Designing a nanobody against a death domain-containing protein

The target is a death domain-containing protein from Amphimedon queenslandica.

Target sequence: MAATHSNGSELTIQDLALVETVLKEAMFGPVSWEQLGLALGIYITTLNVIEKEKGDSTDYLRKTLQQWLNKVDKVKDTRWPTLIKAVRSTGDNAAADRMPNAIKKHRKGIRIYIDRICQKNE

Starting nanobody, numbered sequentially rather than by an antibody scheme: QVQLQESGGGLVQAGGSLRLSCAASGNTSLFLNVGWYRQAPGKEREFVAAIIGFRITLYADSVKGRFTISRDNAKNTVYLQMNSLKPEDTAVYYCASNFEEYWGQGTQVTVSS

Predicted starting complex, target first:
């Protein structure tokens, strides 16, 4: 149904900080970064290059999300439902279940904050 | 809990520049929304600038075009670049995160004429 597009625009690299925040709030374990990358359509060869870089699992997760948001390899889209499904496919059903509320909370909090700051300056 | 540490304040002549830093440690999921506020002696604390993720920046009218807020998430740090400083910019500058829930201790900025 054409009216059932994913709610909202695709996420871009400008949304990296928000995506990281949602995953952290949902308590998604960064050690699953490689499984997440595979589920998102990133080639194992790309993920192997990331693993060879200096850093820990949190750094690897960030770099994996960068590849996703830049739509590399076989990435089809960069929408929240796609990320939630990928998180679930890593076996972390609890993190996947927590993500919708985390997303809603941050959207609402951001809107309220901006409204307050803009009214305060008027 | 997140802990915030400001740095980069000091004394500068009018027309000069300073860069303030706000470094986060602890639960950095509480560092998505970061704002700078300032309080001059005898005045109420006022909003200066805010950054939400990488996408949204907000500025008070009094600093637009002179101050720039930015972030480096690899370092868990937010910056306030302050150019064309004026004596009325003199204040203690605070960073706050998570919609003003967590606050740093402040850093003094003094702009001499």
């Amino acid at each position: 149904m054409a009216a059932t597009h994913s709610n909202g625009s695709e996420l871009t690299i400008q949304d990296l900080a928000l995506v990281e925040t949602v995953l952290k709030e949902a308590m998604f374990g960064p050690v699953s970064w490689e499984q997440l990358g595979l589920a998102l359509g990133i080639y194992i060869t790309t993920l192997n290059v990331i693993e060879k870089e200096k850093g820990d699992s949190t750094d690897y997760l960030r770099k994996t999300l960068q590849q996703w948001l830049n739509k590399v390899d076989k990435v089809k889209d960069t929408r929240w439902p796609t990320l939630i499904k990928a998180v679930r496919s890593t076996g972390d059903n609890a993190a996947a279940d927590r993500m919708p509320n985390a997303i809603k909370k941050h959207r609402k909090g951001i809107r309220i904050y901006i409204d307050r700051i803009c009214q305060k300056n008027e | 809990q997140v802990q915030l540490q400001e740095s980069g304040g000091g004394l500068v002549q009018a027309g000069g520049s300073l860069r303030l830093s706000c470094a986060a440690s602890g639960n950095t999921s509480l560092f998505l929304n970061v704002g700078w506020y300032r309080q001059a002696p005898g005045k109420e604390r006022e909003f200066v600038a805010a950054i939400i993720g990488f996408r949204i920046t907000l500025y008070a009218d009094s600093v637009k075009g002179r101050f720039t807020i930015s972030r480096d998430n690899a370092k868990n740090t937010v910056y306030l670049q302050m150019n064309s400083l004026k004596p009325e910019d003199t204040a203690v500058y605070y960073c706050a995160s998570n919609f003003e829930e967590y606050w740093g201790q402040g850093t003094q900025v003094t702009v001499s004429s």

All structures and outcomes here come from computed predictions, not measurements.

1. Does predicted binding survive G53A intact? No, it weakens greatly. The binder's Gly53, in the CDR2 loop, grazes the target's Ala17, whereas alanine grazes Gln14. The binder shifts and loses its hydrogen bonds to the target's Lys24 and Thr12, suggesting that even a methyl group is awkward in this arrangement.

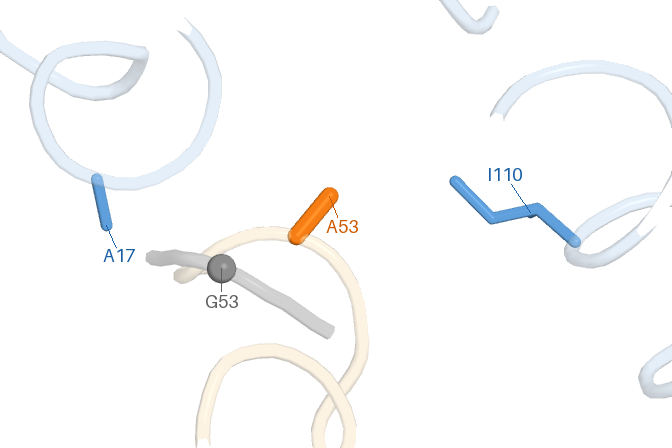
G53A near the target's Ala17 and Ile110, with the old side chain gray, the new one orange and target residues blue. Here and below, any dashes link polar atoms that lie close in one sampled model; the text goes by what most predictions agree on, which may be fewer bonds.

2. Does R55N make the binder stick better in the model? No, predicted binding is far worse. In CDR2, Arg55 forms a hydrogen bond to the target's Thr12 and a salt bridge with Asp15. Short, neutral asparagine cannot make that salt bridge, which may be why no reliable placement emerges.

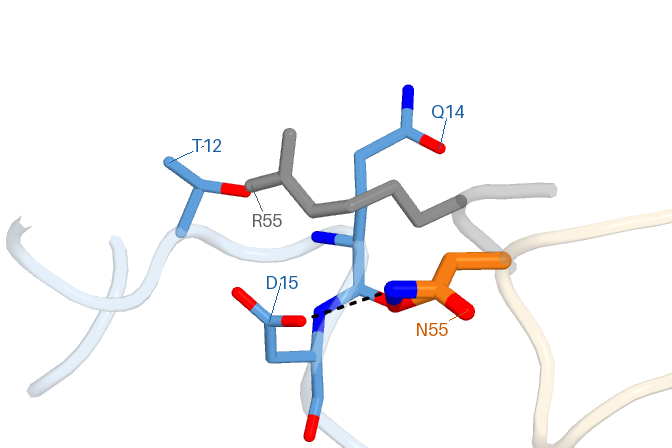
R55N near the target's Thr12, Gln14 and Asp15.

3. What is the expected effect of T28A+F54M+Y59N+E100D? It is expected to diminish binding. The binder's Ala28 loses threonine's hydrogen bond to the target's Lys24, Met54 keeps Gln14 but loses Ala17, and Asn59 gives up a faint contact with Asn121. The binder's shorter Asp100 retains the salt bridge with the target's Arg116 but leaves Tyr113. No single swap can be blamed.

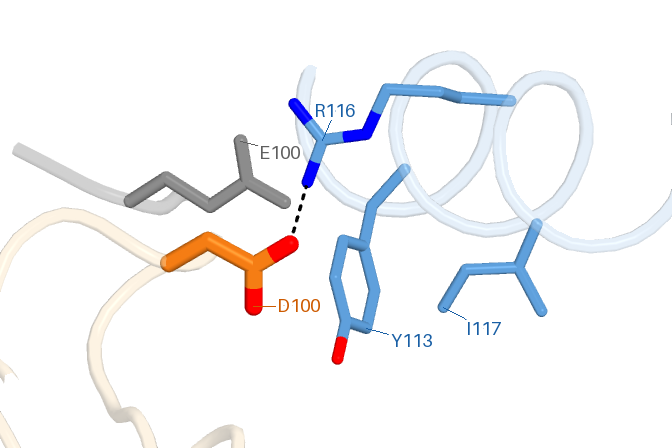
E100D near the target's Tyr113, Arg116 and Ile117.

4. Would L32D+F54N+L58S+Y59A hurt the binder's modelled grip? Yes, severely, leaving no dependable complex. The binder's Leu32, in CDR1, rests against the target's Ala17, Leu18, Thr21 and His106, Phe54 against Gln14 and Ala17, and Leu58 against Ile114 and Ile117. Making all three polar, while trimming the binder's Tyr59, probably removes too much hydrophobic surface.

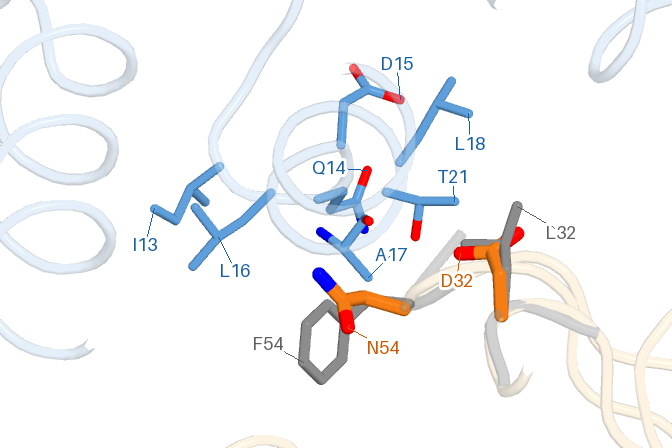
L32D and F54N, overlaid on the earlier design's pose, near the target's Ile13 through Leu18 and Thr21.

5. Does predicted binding survive S29R intact? No, it weakens sharply, and the binder's position becomes uncertain. Ser29, in CDR1, lies against the target's Lys24. A bulky, positive arginine may crowd or repel that lysine.

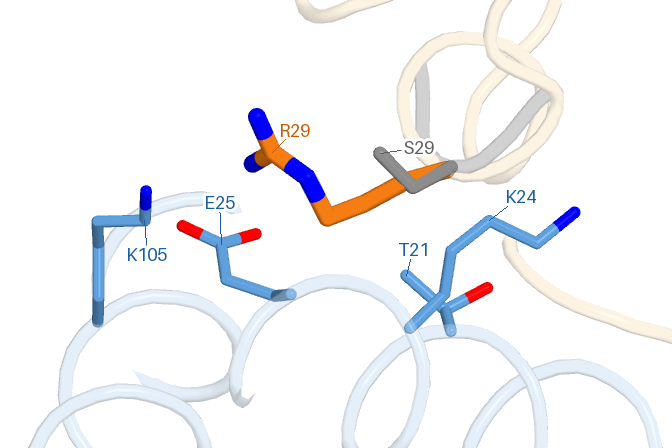
S29R, overlaid on the earlier design's pose, near the target's Thr21, Lys24, Glu25 and Lys105.

6. Does G53A+R55N+T57I+Y59V make the binder stick better in the model? Yes, predicted binding improves, making this the best design so far. The binder shifts away from the target's Lys24. Its Ala53 and Phe54 now meet the target's Leu18, and Asn55 hydrogen-bonds to Asp15 in place of the salt bridge. The binder's Ile57 and Val59 form backbone hydrogen bonds with the target's Thr4 and Ala2, like neighboring strands of a sheet.

Both new residues are branched types that favor strands, which may help, though neither is tested alone. G53A and R55N each lower predicted binding by themselves, so a swap's value can depend on its company. All four carry forward.

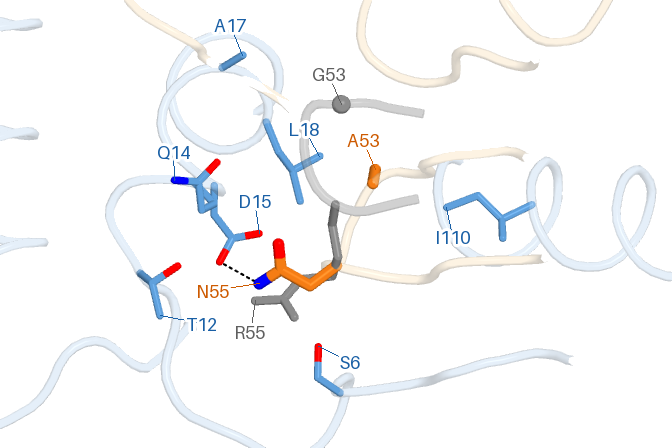
R55N and G53A near the target's Ser6, Thr12, Gln14, Asp15, Ala17, Leu18 and Ile110.

7. What is the expected effect of L32D+A50T+I52N+I57K? It is expected to diminish binding greatly, and no credible placement remains. The binder's Leu32 covers the target's Ala17, Leu18 and Thr21, while Ile52 covers Ile110 and Tyr113. Polar replacements probably suit these patches poorly, but the swaps at the binder's Ala50, beside Tyr113, and strand-pairing Ile57 may also contribute.

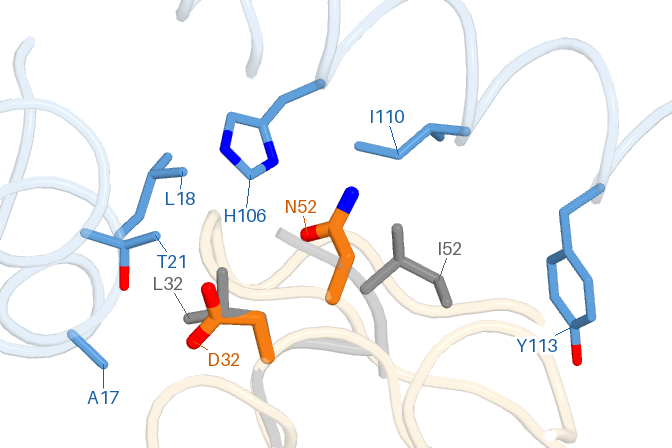
I52N and L32D, overlaid on the earlier design's pose, near the target's Ala17, Leu18, Thr21, His106, Ile110 and Tyr113.

8. Would F99Y hurt the binder's modelled grip? Yes, it would weaken it. In CDR3, either ring lies against the target's Gly109, Ile110 and Tyr113, so the contacts do not explain the loss. Tyrosine's hydroxyl may be costly to bury on this largely nonpolar helix face.

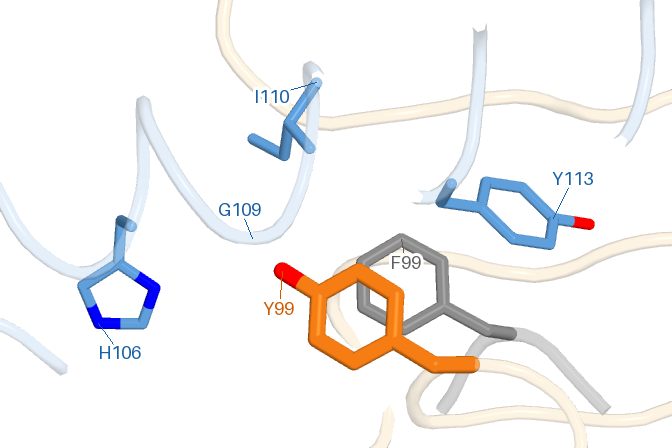
F99Y near the target's His106, Gly109, Ile110 and Tyr113.

9. Does predicted binding survive S29Y intact? No, it weakens. The binder's Ser29 only brushes the target's Thr21, and tyrosine makes fuller contact, but the binder's Lys64 loses touch with the target's Ala2. Taken with S29R, this suggests that bulk is unwelcome at position 29.

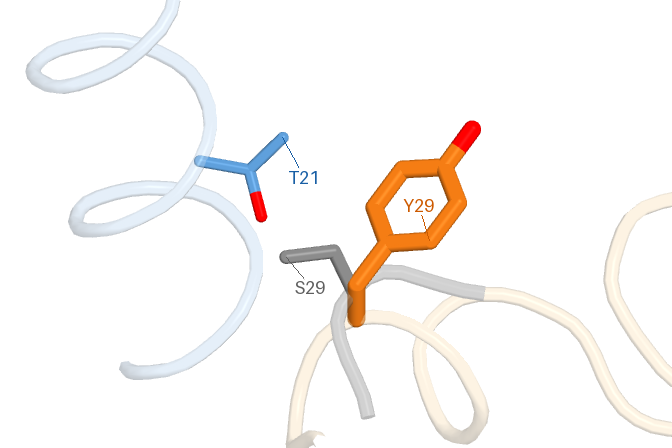
S29Y near the target's Thr21.

10. Does F54N make the binder stick better in the model? No, predicted binding is worse. The binder's Phe54 now occupies a pocket lined by the target's Leu18, Ile103, His106, Arg107 and Ile110, whereas asparagine merely skims Asp15. The binder shifts and its Ile57 loses the backbone bond to the target's Thr4, so the ring probably anchors the loop.

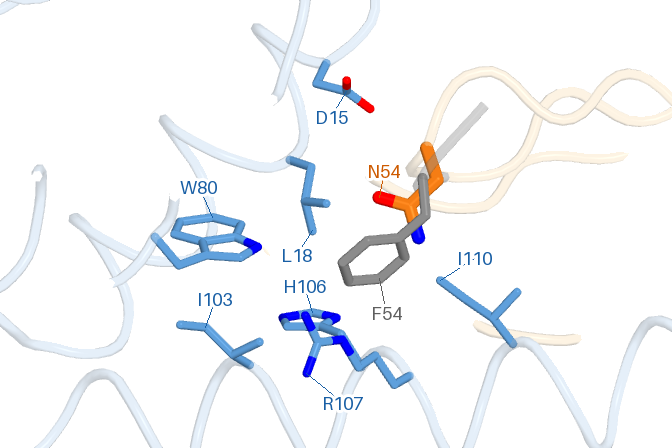
F54N near the target's Asp15, Leu18, Trp80, Ile103, His106, Arg107 and Ile110.

11. What is the expected effect of I56N? It is expected to diminish binding greatly. In CDR2, Ile56 sits against the target's His5 and Ile114. Asparagine keeps Ile114 and hydrogen-bonds to His5, so the contacts hardly explain so large a drop. The new bond may not repay the cost of burying a polar group.

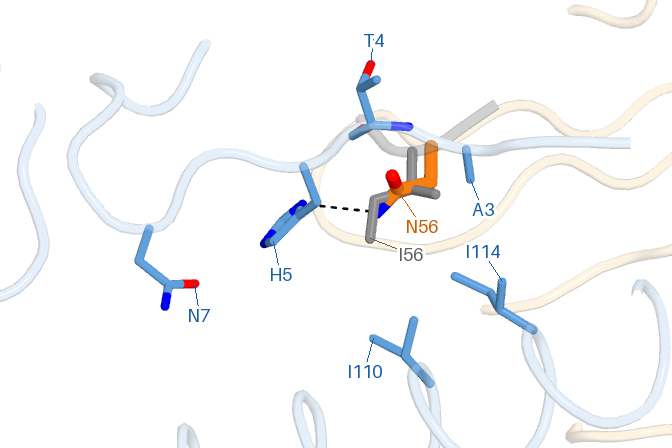
I56N near the target's Ala3, Thr4, His5, Asn7, Ile110 and Ile114.

12. Would F54W hurt the binder's modelled grip? No, it would improve it, and this becomes the best design so far. Tryptophan keeps phenylalanine's partners and also reaches the target's Trp80, apparently filling the pocket more completely. The binder's Asn55 gains a hydrogen bond to the target's Gln14, although Val59 loses its backbone bond to Ala2.

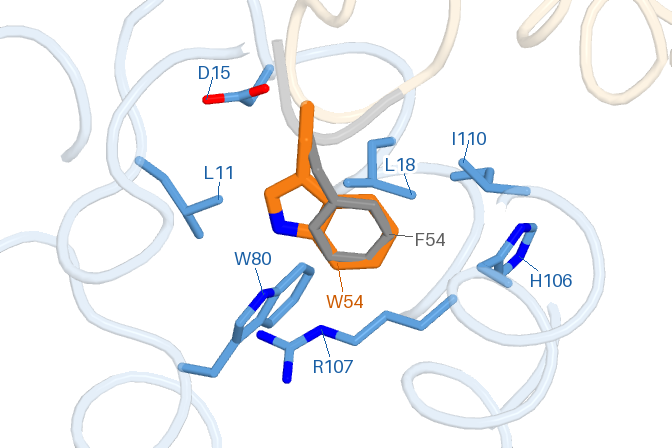
F54W near the target's Leu11, Asp15, Leu18, Trp80, His106, Arg107 and Ile110.

13. Does predicted binding survive I52L intact? Yes, and it improves, so the swap joins the best design so far. The binder's Leu52 keeps the target's Ile110 and Tyr113 and adds Ile114. Leucine branches farther from the backbone than isoleucine, which may fit this helix better. Nearby, the binder's Trp54 gains contact with the target's Asn7, and Asn55 gains a backbone hydrogen bond with Ser6.

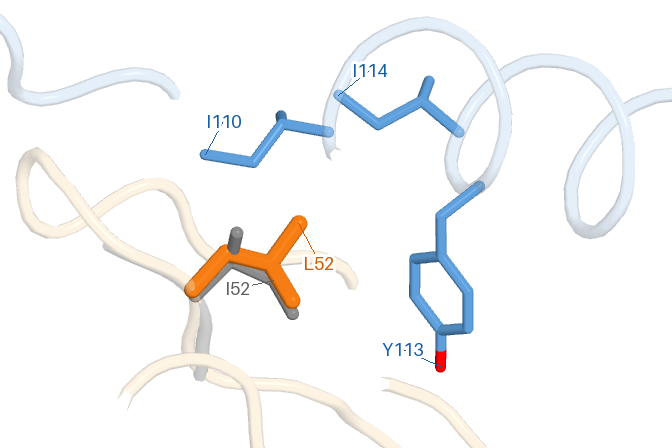
I52L near the target's Ile110, Tyr113 and Ile114.

14. Does W54N+N55T+L58F+E100W make the binder stick better in the model? No, predicted binding is far worse, with no trustworthy arrangement. The binder loses its pocket-filling Trp54, the Asn55 that bonds to the target's Ser6, and the Glu100 that pairs with Arg116. Its Leu58, against the target's Ala3, Tyr113 and Ile114, also grows bulkier. F54N makes position 54 a suspect, but the effects cannot be separated.

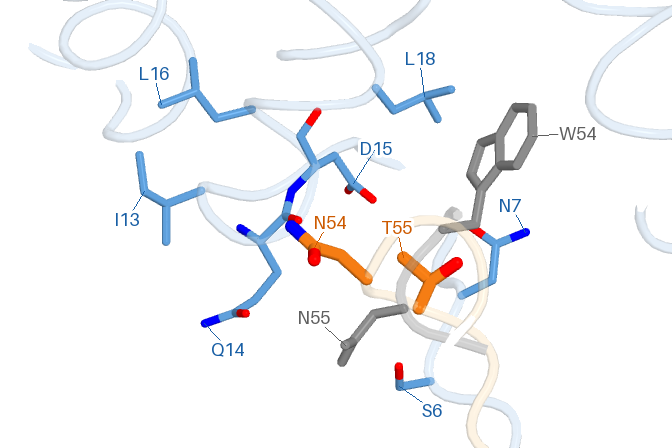
W54N and N55T, overlaid on the earlier design's pose, near the target's Ser6, Asn7, Ile13 through Leu16 and Leu18.

15. What is the expected effect of S29P+A50S+V59I+F99V? It is expected to diminish binding greatly, and the model cannot place the binder with confidence. The binder's Ser29 and Val59 make only light contacts, while Ala50 meets the target's Tyr113 and Phe99 covers Gly109, Ile110 and Tyr113. Valine may leave that helix uncovered, though proline could also distort CDR1.

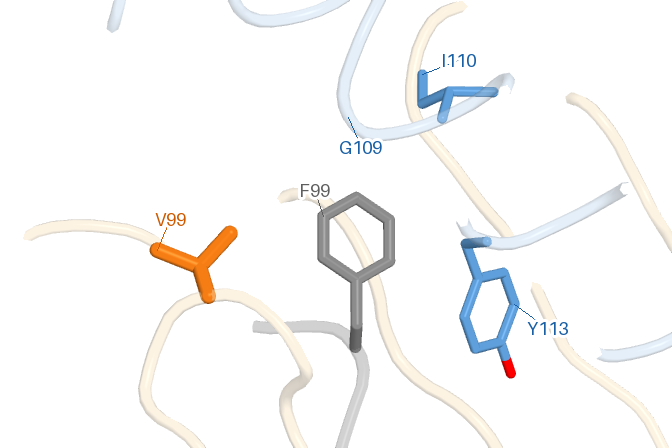
F99V, overlaid on the earlier design's pose, near the target's Gly109, Ile110 and Tyr113.

16. Would W54Q hurt the binder's modelled grip? Yes, it would weaken it. Glutamine keeps the target's Leu18 and adds Leu11 and a backbone hydrogen bond with Asp15, but gives up the rest of the pocket. The binder's Leu52 also loses the target's Ile110. As with asparagine, a polar side chain seems a poor substitute for the ring.

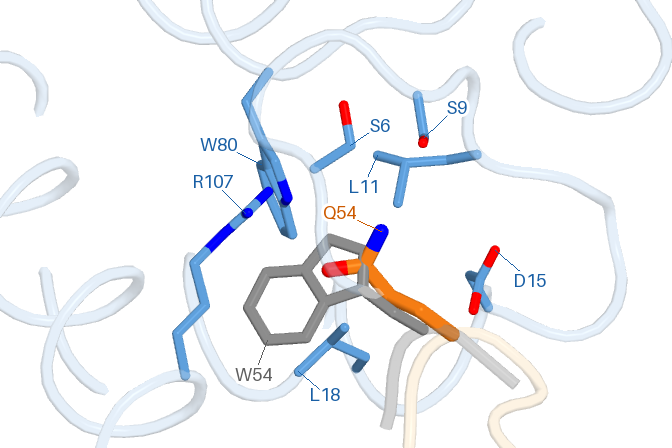
W54Q near the target's Ser6, Ser9, Leu11, Asp15, Leu18, Trp80 and Arg107.

The best design overall is design 13, which carries I52L+G53A+F54W+R55N+T57I+Y59V and is predicted to bind far better than the starting nanobody.

Final sequence: QVQLQESGGGLVQAGGSLRLSCAASGNTSLFLNVGWYRQAPGKEREFVAAILAWNIILVADSVKGRFTISRDNAKNTVYLQMNSLKPEDTAVYYCASNFEEYWGQGTQVTVSS

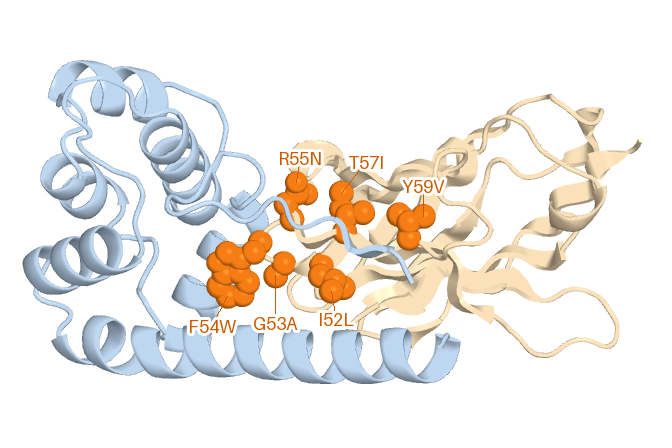
The final complex, with the target pale blue, the binder pale orange and the side chains that differ from the start as orange spheres.

For this target, the predictions favor a hydrophobic interface led by CDR2. Binder position 54 does best with a large aromatic, tryptophan above phenylalanine, in the pocket around the target's Leu18, Trp80, Ile103 and Ile110. Binder Leu52, Ile56, Leu58 and Phe99 cover the helix bearing the target's Ile110, Tyr113 and Ile114, while binder Leu32 and Ala53 meet the target's Leu18.

Polar contacts complete the modelled interface. The backbone of binder Ile57 pairs with the target's Thr4, and binder Asn55 bonds to Ser6. Binder Tyr37 hydrogen-bonds to the target's Tyr113, and binder Glu100 forms a salt bridge with Arg116.

The predictions disfavor polar side chains at binder positions 54 and 56, tyrosine at 99 and bulk at 29. Polar swaps at 32, 52 and 58 also fare badly, though they appear only in combinations. Ala53 and Asn55 are favored as part of the set with Ile57 and Val59, but not as lone changes to the starting nanobody.